Interviewer: A lysine near the end of a helix sits at the center of this site, on a bacterial HTH HARE-type domain-containing protein.

The target reads: MTLHEAIIKLLKEKGTPMTTTEIANALNENKWYLKKDKSEITPFQIHGRTKNYDKLFRRLGNTVYLVTD

The starting antibody Fv reads: VH: EVQLVQSGAEVKKPGSSVKVSCKASGGTFRRDRFSWVRQAPGQGLEWMGVINLKWGLINYAQKFQGRVTITADESTSTAYMELSSLRSEDTAVYYCARWLMEDPGFSPYYWGQGTLVTVSS VL: NFMLTQPHSVSESPGKTVTISCTRSSGSILPLFLQWYQQRPGSAPTTVIYEGSNRPSGVPDRFSGSIDSSSNSASLTISGLKTEDEADYYCQSQDINRYAEVFGGGTKLTVL

Computed backbone of the complex, before any changes:
Amino acid sequence: MTLHEAIIKLLKEKGTPMTTTEIANALNENKWYLKKDKSEITPFQIHGRTKNYDKLFRRLGNTVYLVTD
Amino acid sequence: EVQLVQSGAEVKKPGSSVKVSCKASGGTFRRDRFSWVRQAPGQGLEWMGVINLKWGLINYAQKFQGRVTITADESTSTAYMELSSLRSEDTAVYYCARWLMEDPGFSPYYWGQGTLVTVSS
Amino acid sequence: NFMLTQPHSVSESPGKTVTISCTRSSGSILPLFLQWYQQRPGSAPTTVIYEGSNRPSGVPDRFSGSIDSSSNSASLTISGLKTEDEADYYCQSQDINRYAEVFGGGTKLTVL
Repeated sequence: MTLHEAIIKLLKEKGTPMTTTEIANALNENKWYLKKDKSEITPFQIHGRTKNYDKLFRRLGNTVYLVTD
Repeated sequence: EVQLVQSGAEVKKPGSSVKVSCKASGGTFRRDRFSWVRQAPGQGLEWMGVINLKWGLINYAQKFQGRVTITADESTSTAYMELSSLRSEDTAVYYCARWLMEDPGFSPYYWGQGTLVTVSS
Repeated sequence: NFMLTQPHSVSESPGKTVTISCTRSSGSILPLFLQWYQQRPGSAPTTVIYEGSNRPSGVPDRFSGSIDSSSNSASLTISGLKTEDEADYYCQSQDINRYAEVFGGGTKLTVL
């Protein structure tokens, strides 16, 4: 599972928008996505990935929304 | 293996309250999403609200806001829906439904057998 | 808030194919959040399609689901119709940003 796929599934599981910190913490706990070097996922990495996938995600401050329009 | 068993049918007077239980087996109760959906005679499915313990989230449909309370008890794996100030229009079959949260996939919604609540004078 | 609109009823003969539509009123219809339920008379609903096109174990492969982004709709297709398929069918979606769920009005399928 890719990082952006894991973020989508997490947002679906929770059913509300999440902050980049909340997303990083949840993915580090559930291990749906593992970095090659096994280091922790950071809120900065979530920010960068959601910015690069702006057809899937919208952000307001540090809060990530799924695009539904 | 996944089962939702609801409490039995009830007959209630207008102005009273009803509390329907939904005992879940299988899955991970705390992680799963539990919804309540009702169906009046000859009518469609009407969503009432939802709970998830893992995230501490509860939400209600606006129509029922102020009259419905949804709770869950992890120690007994049981979800509850309480509807107060009952009217004859609340006569319906009440369903619990469970979205099983599996790693890393999603599963279909599972439905309880339904609980008939009749509100009559 | 959005609505899911279904035809009130559809009918078709045994052995034929029927398609039931589900149109979302605002925002995009997304397969990840879309389900179909079958409800036979006197019974609880059961899931026949989840996440747009997936069949639960035990659901025959003659049931299929699809999304048409251009019409903002989902479809449940039932091929090789059997009399036992006579039921009410509901589409449902999560309202992901509002922690809520939306049901379609339901479609009565008659197998003549």

How do they meet?

Designer: That lysine is Lys12, numbering sequentially along each chain. Aromatic residues from both antibody chains surround it, and light Glu51 pairs with its charge. Next door, target Glu13 forms salt bridges with heavy Arg31 and Lys54. All structures and binding effects here are computed, not measured.

Interviewer: What does heavy M101L/F106S, in CDR-H3, do in the first trial?

Designer: It leaves predicted binding about the same, so the start remains the working design. Leucine lies against target Glu13 as methionine does, while serine gives up phenylalanine's packing against target Lys9 and Lys12. Heavy Arg31 and Arg33 lose their contacts, but new hydrogen bonds from heavy Asn52 to the target backbone may compensate.

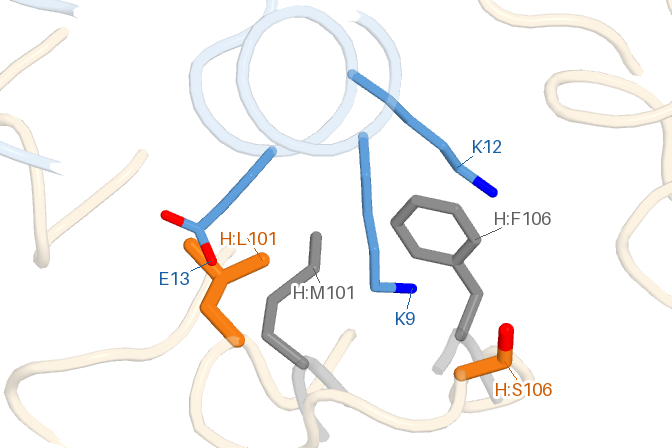
Heavy M101L/F106S is shown with old side chains gray, new ones orange, and target Lys9, Lys12 and Glu13 blue. Dashes in these pictures mark polar contacts in a single prediction; only those that persist from model to model count as bonds in the text.

Interviewer: What about heavy K54I with light L32T?

Designer: The pair is expected to hurt greatly. Isoleucine cannot keep the CDR-H2 salt bridge to target Glu13, and threonine shortens a CDR-L1 side chain resting against target Lys12. No reliable pose emerges, and either mutation could be responsible.

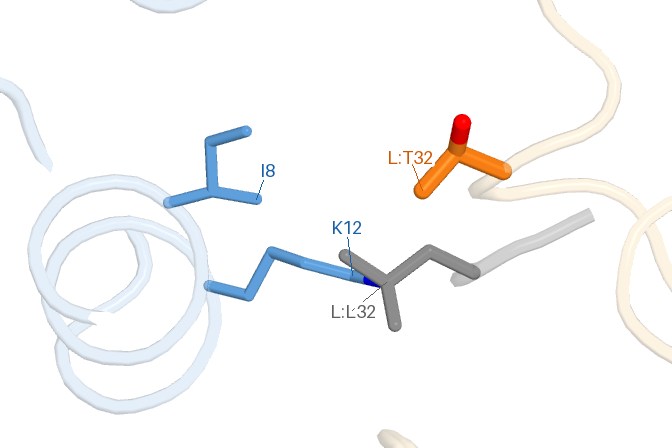
Light L32T is shown with target Ile8 and Lys12.

Interviewer: And heavy R33K, in CDR-H1?

Designer: It is level by the score and is not kept. Arginine hydrogen-bonds to the backbone of target Lys12 and Glu13, whereas lysine finds no lasting partner. Heavy Asn52 and Trp55 gain hydrogen bonds to that glutamate, perhaps offsetting the loss.

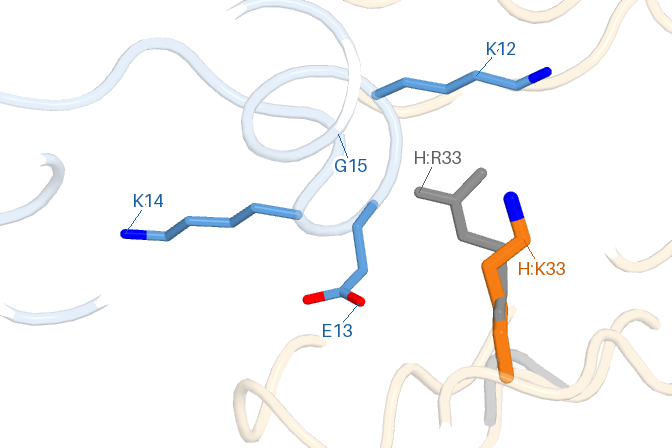
Heavy R33K appears beside target Lys12 through Gly15.

Interviewer: How does heavy W99R, in CDR-H3, fare?

Designer: The modelled interface deteriorates. Tryptophan offers target Lys12 a broad ring to lie against, while arginine brings a positive charge close to it, probably causing repulsion. Heavy Arg33 and light Asn97 also lose their bonds to the target backbone.

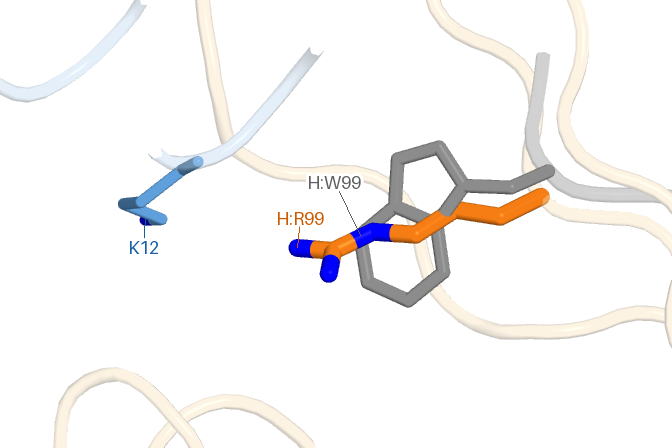
Heavy W99R is drawn with target Lys12.

Interviewer: What happens with heavy F106L?

Designer: It is predicted to weaken binding. Leucine touches target Lys9 and Lys12 just as phenylalanine does, so the contacts do not explain the result. Lost bulk alone is unconvincing, since the earlier pair with serine is tolerated.

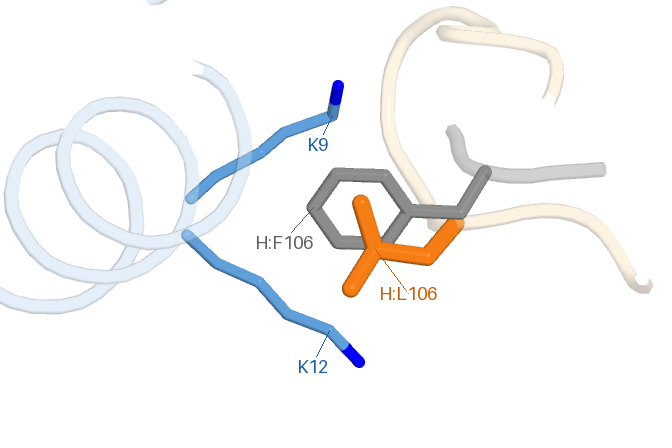
Heavy F106L appears with target Lys9 and Lys12.

Interviewer: And heavy W55I, in CDR-H2?

Designer: That is far inferior by the score. Tryptophan spans target Leu10, Lys14 and Met18, and the smaller, branched isoleucine probably cannot cover that largely nonpolar patch. The variant cannot be placed reliably, so its own contacts are unknown.

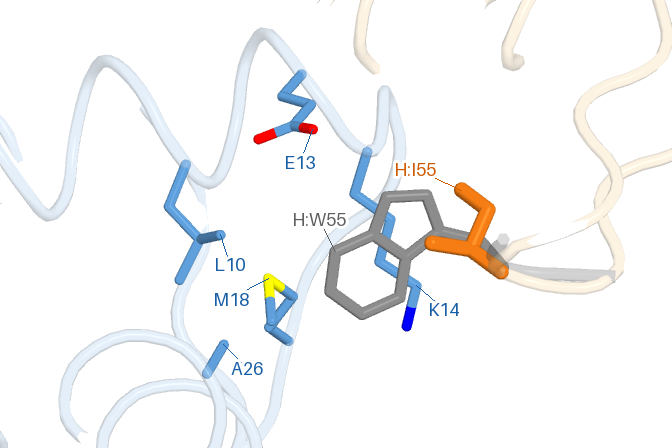
Heavy W55I is laid onto the earlier pose, near target Leu10, Lys14 and Met18.

Interviewer: What comes of light Q94Y/I96L, in CDR-L3?

Designer: The modelled interface deteriorates sharply, leaving no trustworthy pose. In the working design, glutamine grazes target Lys12, and isoleucine fits against target Lys12, Gly15 and Leu66. A bulky ring or altered branching might spoil that fit, but this trial cannot separate them.

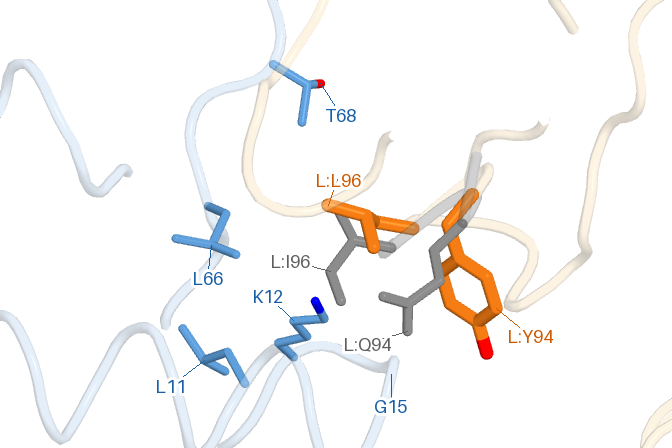
Light Q94Y/I96L is laid onto the earlier pose, near target Lys12, Gly15 and Leu66.

Interviewer: How about heavy D103S with light G27D?

Designer: Together they are expected to hurt. Heavy Asp103 hydrogen-bonds to target Trp32 and lies against it, while serine does neither. The new CDR-L1 aspartate makes fuller contact with target Thr68 than glycine does. The lost tryptophan contact is a plausible cause, though not an isolated one.

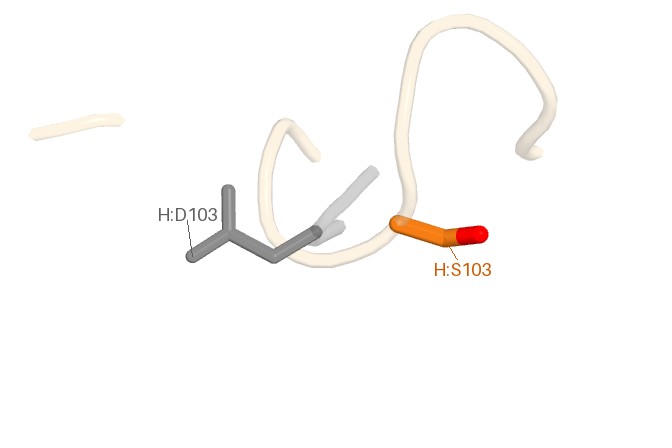
Heavy D103S is shown with the old binder laid onto the new pose and no target residue close enough to draw.

Interviewer: And heavy F106Q with light I96S?

Designer: Predicted binding holds about steady, and the working design stays. Glutamine loses hold of target Lys9 and Lys12, and serine only brushes the surface around target Gly15 and Leu66. Compensation may come from heavy Trp55 bonding to target Glu13 and light Asn97 meeting target Tyr65.

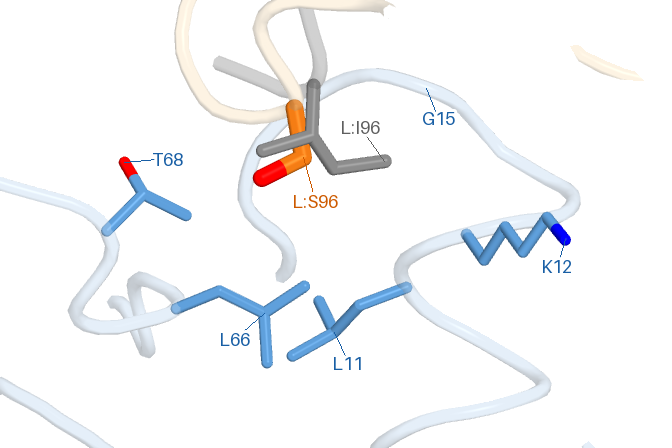
Light I96S is drawn with target Lys12, Gly15 and Leu66.

Interviewer: What does heavy K54H with light Y99H do?

Designer: It is inferior by the score, and its pose is uncertain. Histidine, usually neutral, is probably a poorer partner than lysine for target Glu13. The other mutation replaces a CDR-L3 tyrosine lying along target Lys14, Gly15 and Thr16, so the cause stays open.

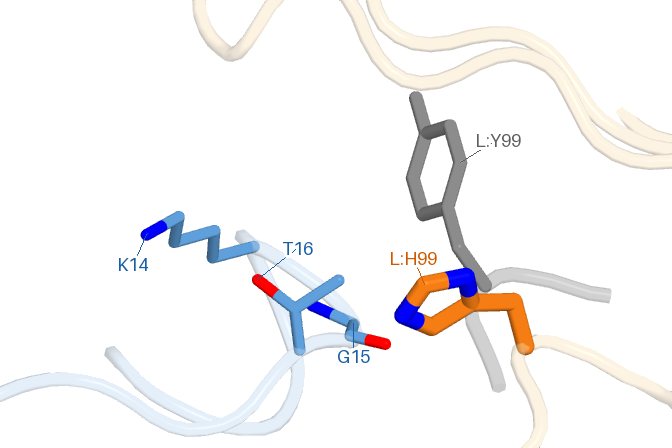
Light Y99H appears with target Lys14, Gly15 and Thr16.

Interviewer: What about heavy D32S, in CDR-H1?

Designer: It is predicted to strengthen binding greatly, and this variant becomes the working design. Neither aspartate nor serine touches the target steadily. Around target Glu13, heavy Asn52, Lys54 and Trp55 gain contacts while heavy Arg31 and Arg33 lose theirs. Heavy R33K produces much the same shift without benefit, so contacts alone do not explain it. Removing a negative charge may help indirectly, perhaps by settling the loop.

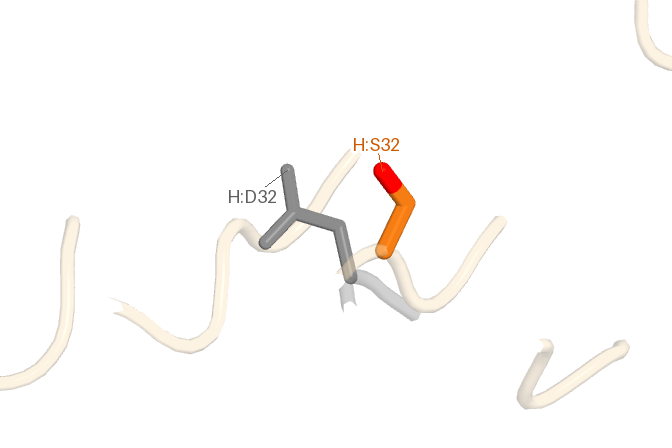
Heavy D32S is shown with no target residue close enough to draw.

Interviewer: On that background, how does heavy K54Y with light F33L fare?

Designer: The pair is expected to hurt and is dropped. Tyrosine trades the salt bridge with target Glu13 for a hydrogen bond and packing with target Glu29. In CDR-L1, leucine keeps phenylalanine's contact with target Lys12 but no longer reaches Leu66. Either loss could matter.

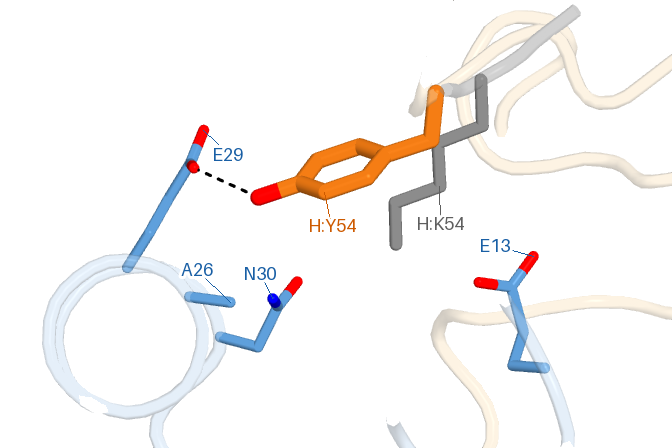
Heavy K54Y is drawn with target Glu13, Ala26, Glu29 and Asn30.

Interviewer: And heavy D103L with light I96L?

Designer: The modelled interface deteriorates. The light-chain leucine preserves contact with target Gly15 and Leu66, but the heavy-chain leucine has no side-chain oxygen for hydrogen bonding and leaves target Trp32. That again suggests a role for the aspartate, although both pairs containing light I96L also fare poorly.

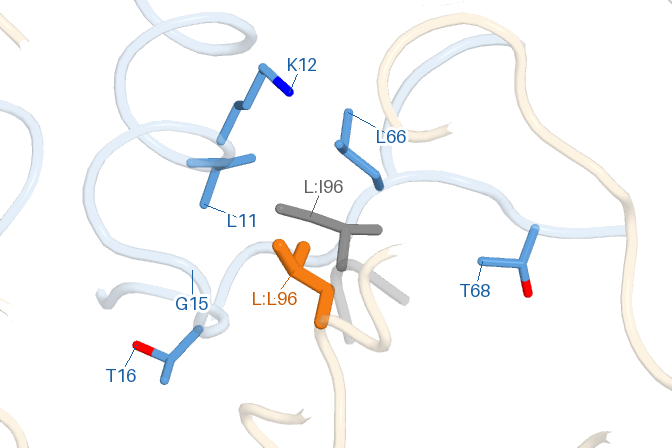
Light I96L appears with target Leu11, Gly15 and Leu66.

Interviewer: What follows from heavy G105P with light L32Q?

Designer: This pair is expected to help, and both join the working design. Glutamine keeps the backbone hydrogen bond to target Lys12, while its packing shifts to target Ile8. Proline makes no steady contact where glycine skims target Lys9, but it may stiffen CDR-H3. Neither can take sole credit.

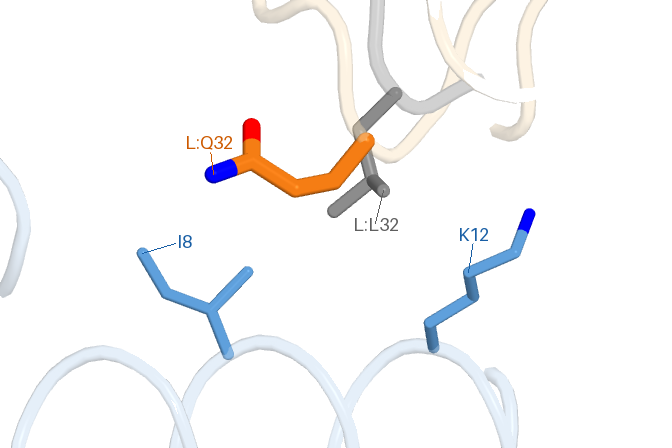
Light L32Q is shown with target Ile8 and Lys12.

Interviewer: How about heavy F106S with light Y99G?

Designer: The variant is superior by the score, so both carry forward. Phenylalanine's packing against target Lys9 and Trp32, and tyrosine's against target Gly15 and Thr16, dwindle to faint touches at most. Meanwhile, heavy Pro104 and Pro105 engage target Lys9, and heavy Arg33 bonds to the backbone of target Glu13, its charge no longer close to Lys12. Removing the rings may let neighboring residues settle better.

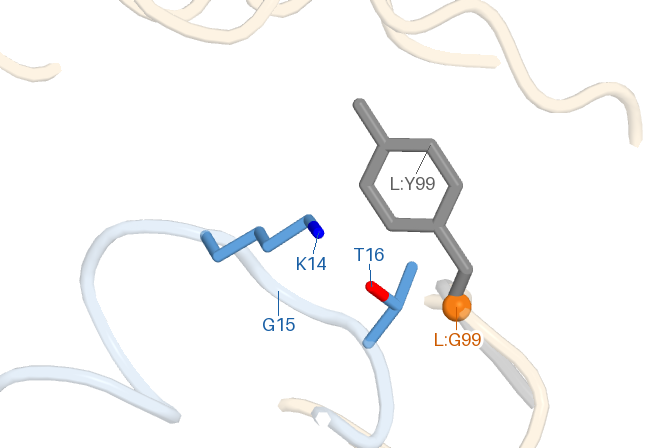
Light Y99G is drawn with target Lys14, Gly15 and Thr16.

Interviewer: And heavy L57Y, in CDR-H2?

Designer: Predicted binding is essentially unchanged, so leucine stays. Tyrosine rests against target Thr16 instead of Lys14. Target Lys12 gains a hydrogen bond with light Gln94 but loses its salt bridge with light Glu51, changes that may roughly cancel.

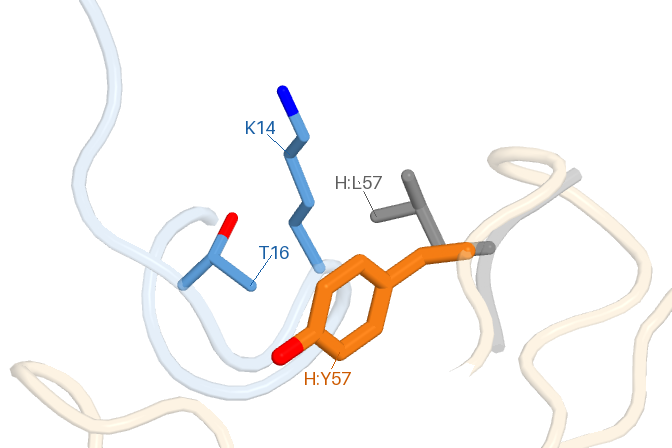
Heavy L57Y appears with target Lys14 and Thr16.

Interviewer: Which variant ranks highest overall?

Designer: The one with heavy D32S/G105P/F106S and light L32Q/Y99G. It is far superior to the start by the score, with a confidently predicted interface.

Its sequence is: VH: EVQLVQSGAEVKKPGSSVKVSCKASGGTFRRSRFSWVRQAPGQGLEWMGVINLKWGLINYAQKFQGRVTITADESTSTAYMELSSLRSEDTAVYYCARWLMEDPPSSPYYWGQGTLVTVSS VL: NFMLTQPHSVSESPGKTVTISCTRSSGSILPQFLQWYQQRPGSAPTTVIYEGSNRPSGVPDRFSGSIDSSSNSASLTISGLKTEDEADYYCQSQDINRGAEVFGGGTKLTVL

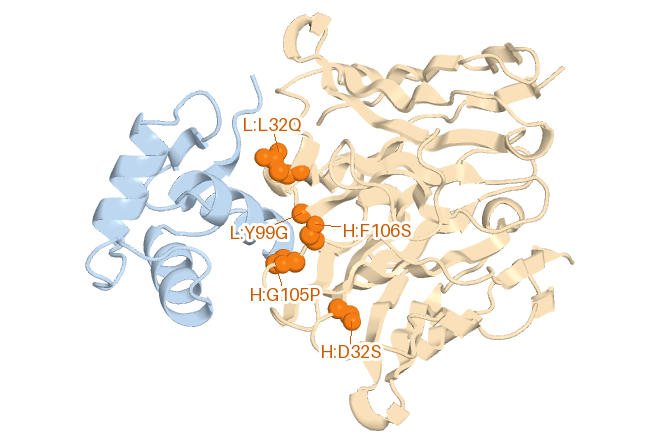
The whole final complex shows the target in pale blue, the binder in pale orange, and side chains differing from the start as orange spheres.

Interviewer: What does this target want from a binder?

Designer: The predictions favor two tryptophans, each supported by a single mutation: heavy Trp55 over target Leu10, Lys14 and Met18, and heavy Trp99 against target Lys12. Paired trials suggest, less firmly, a positive heavy Lys54 for target Glu13, a hydrogen-bonding heavy Asp103 for target Trp32, and an aromatic light Phe33 for target Leu66. Light Glu51 balances the charge of target Lys12, though no trial tests it.

Around that core, they favor serine over aspartate at heavy 32, heavy Pro105 together with light Gln32, and small residues at heavy 106 and light 99 in combination. They argue against a positive charge at heavy 99, a small branched residue at heavy 55, and leucine at heavy 106.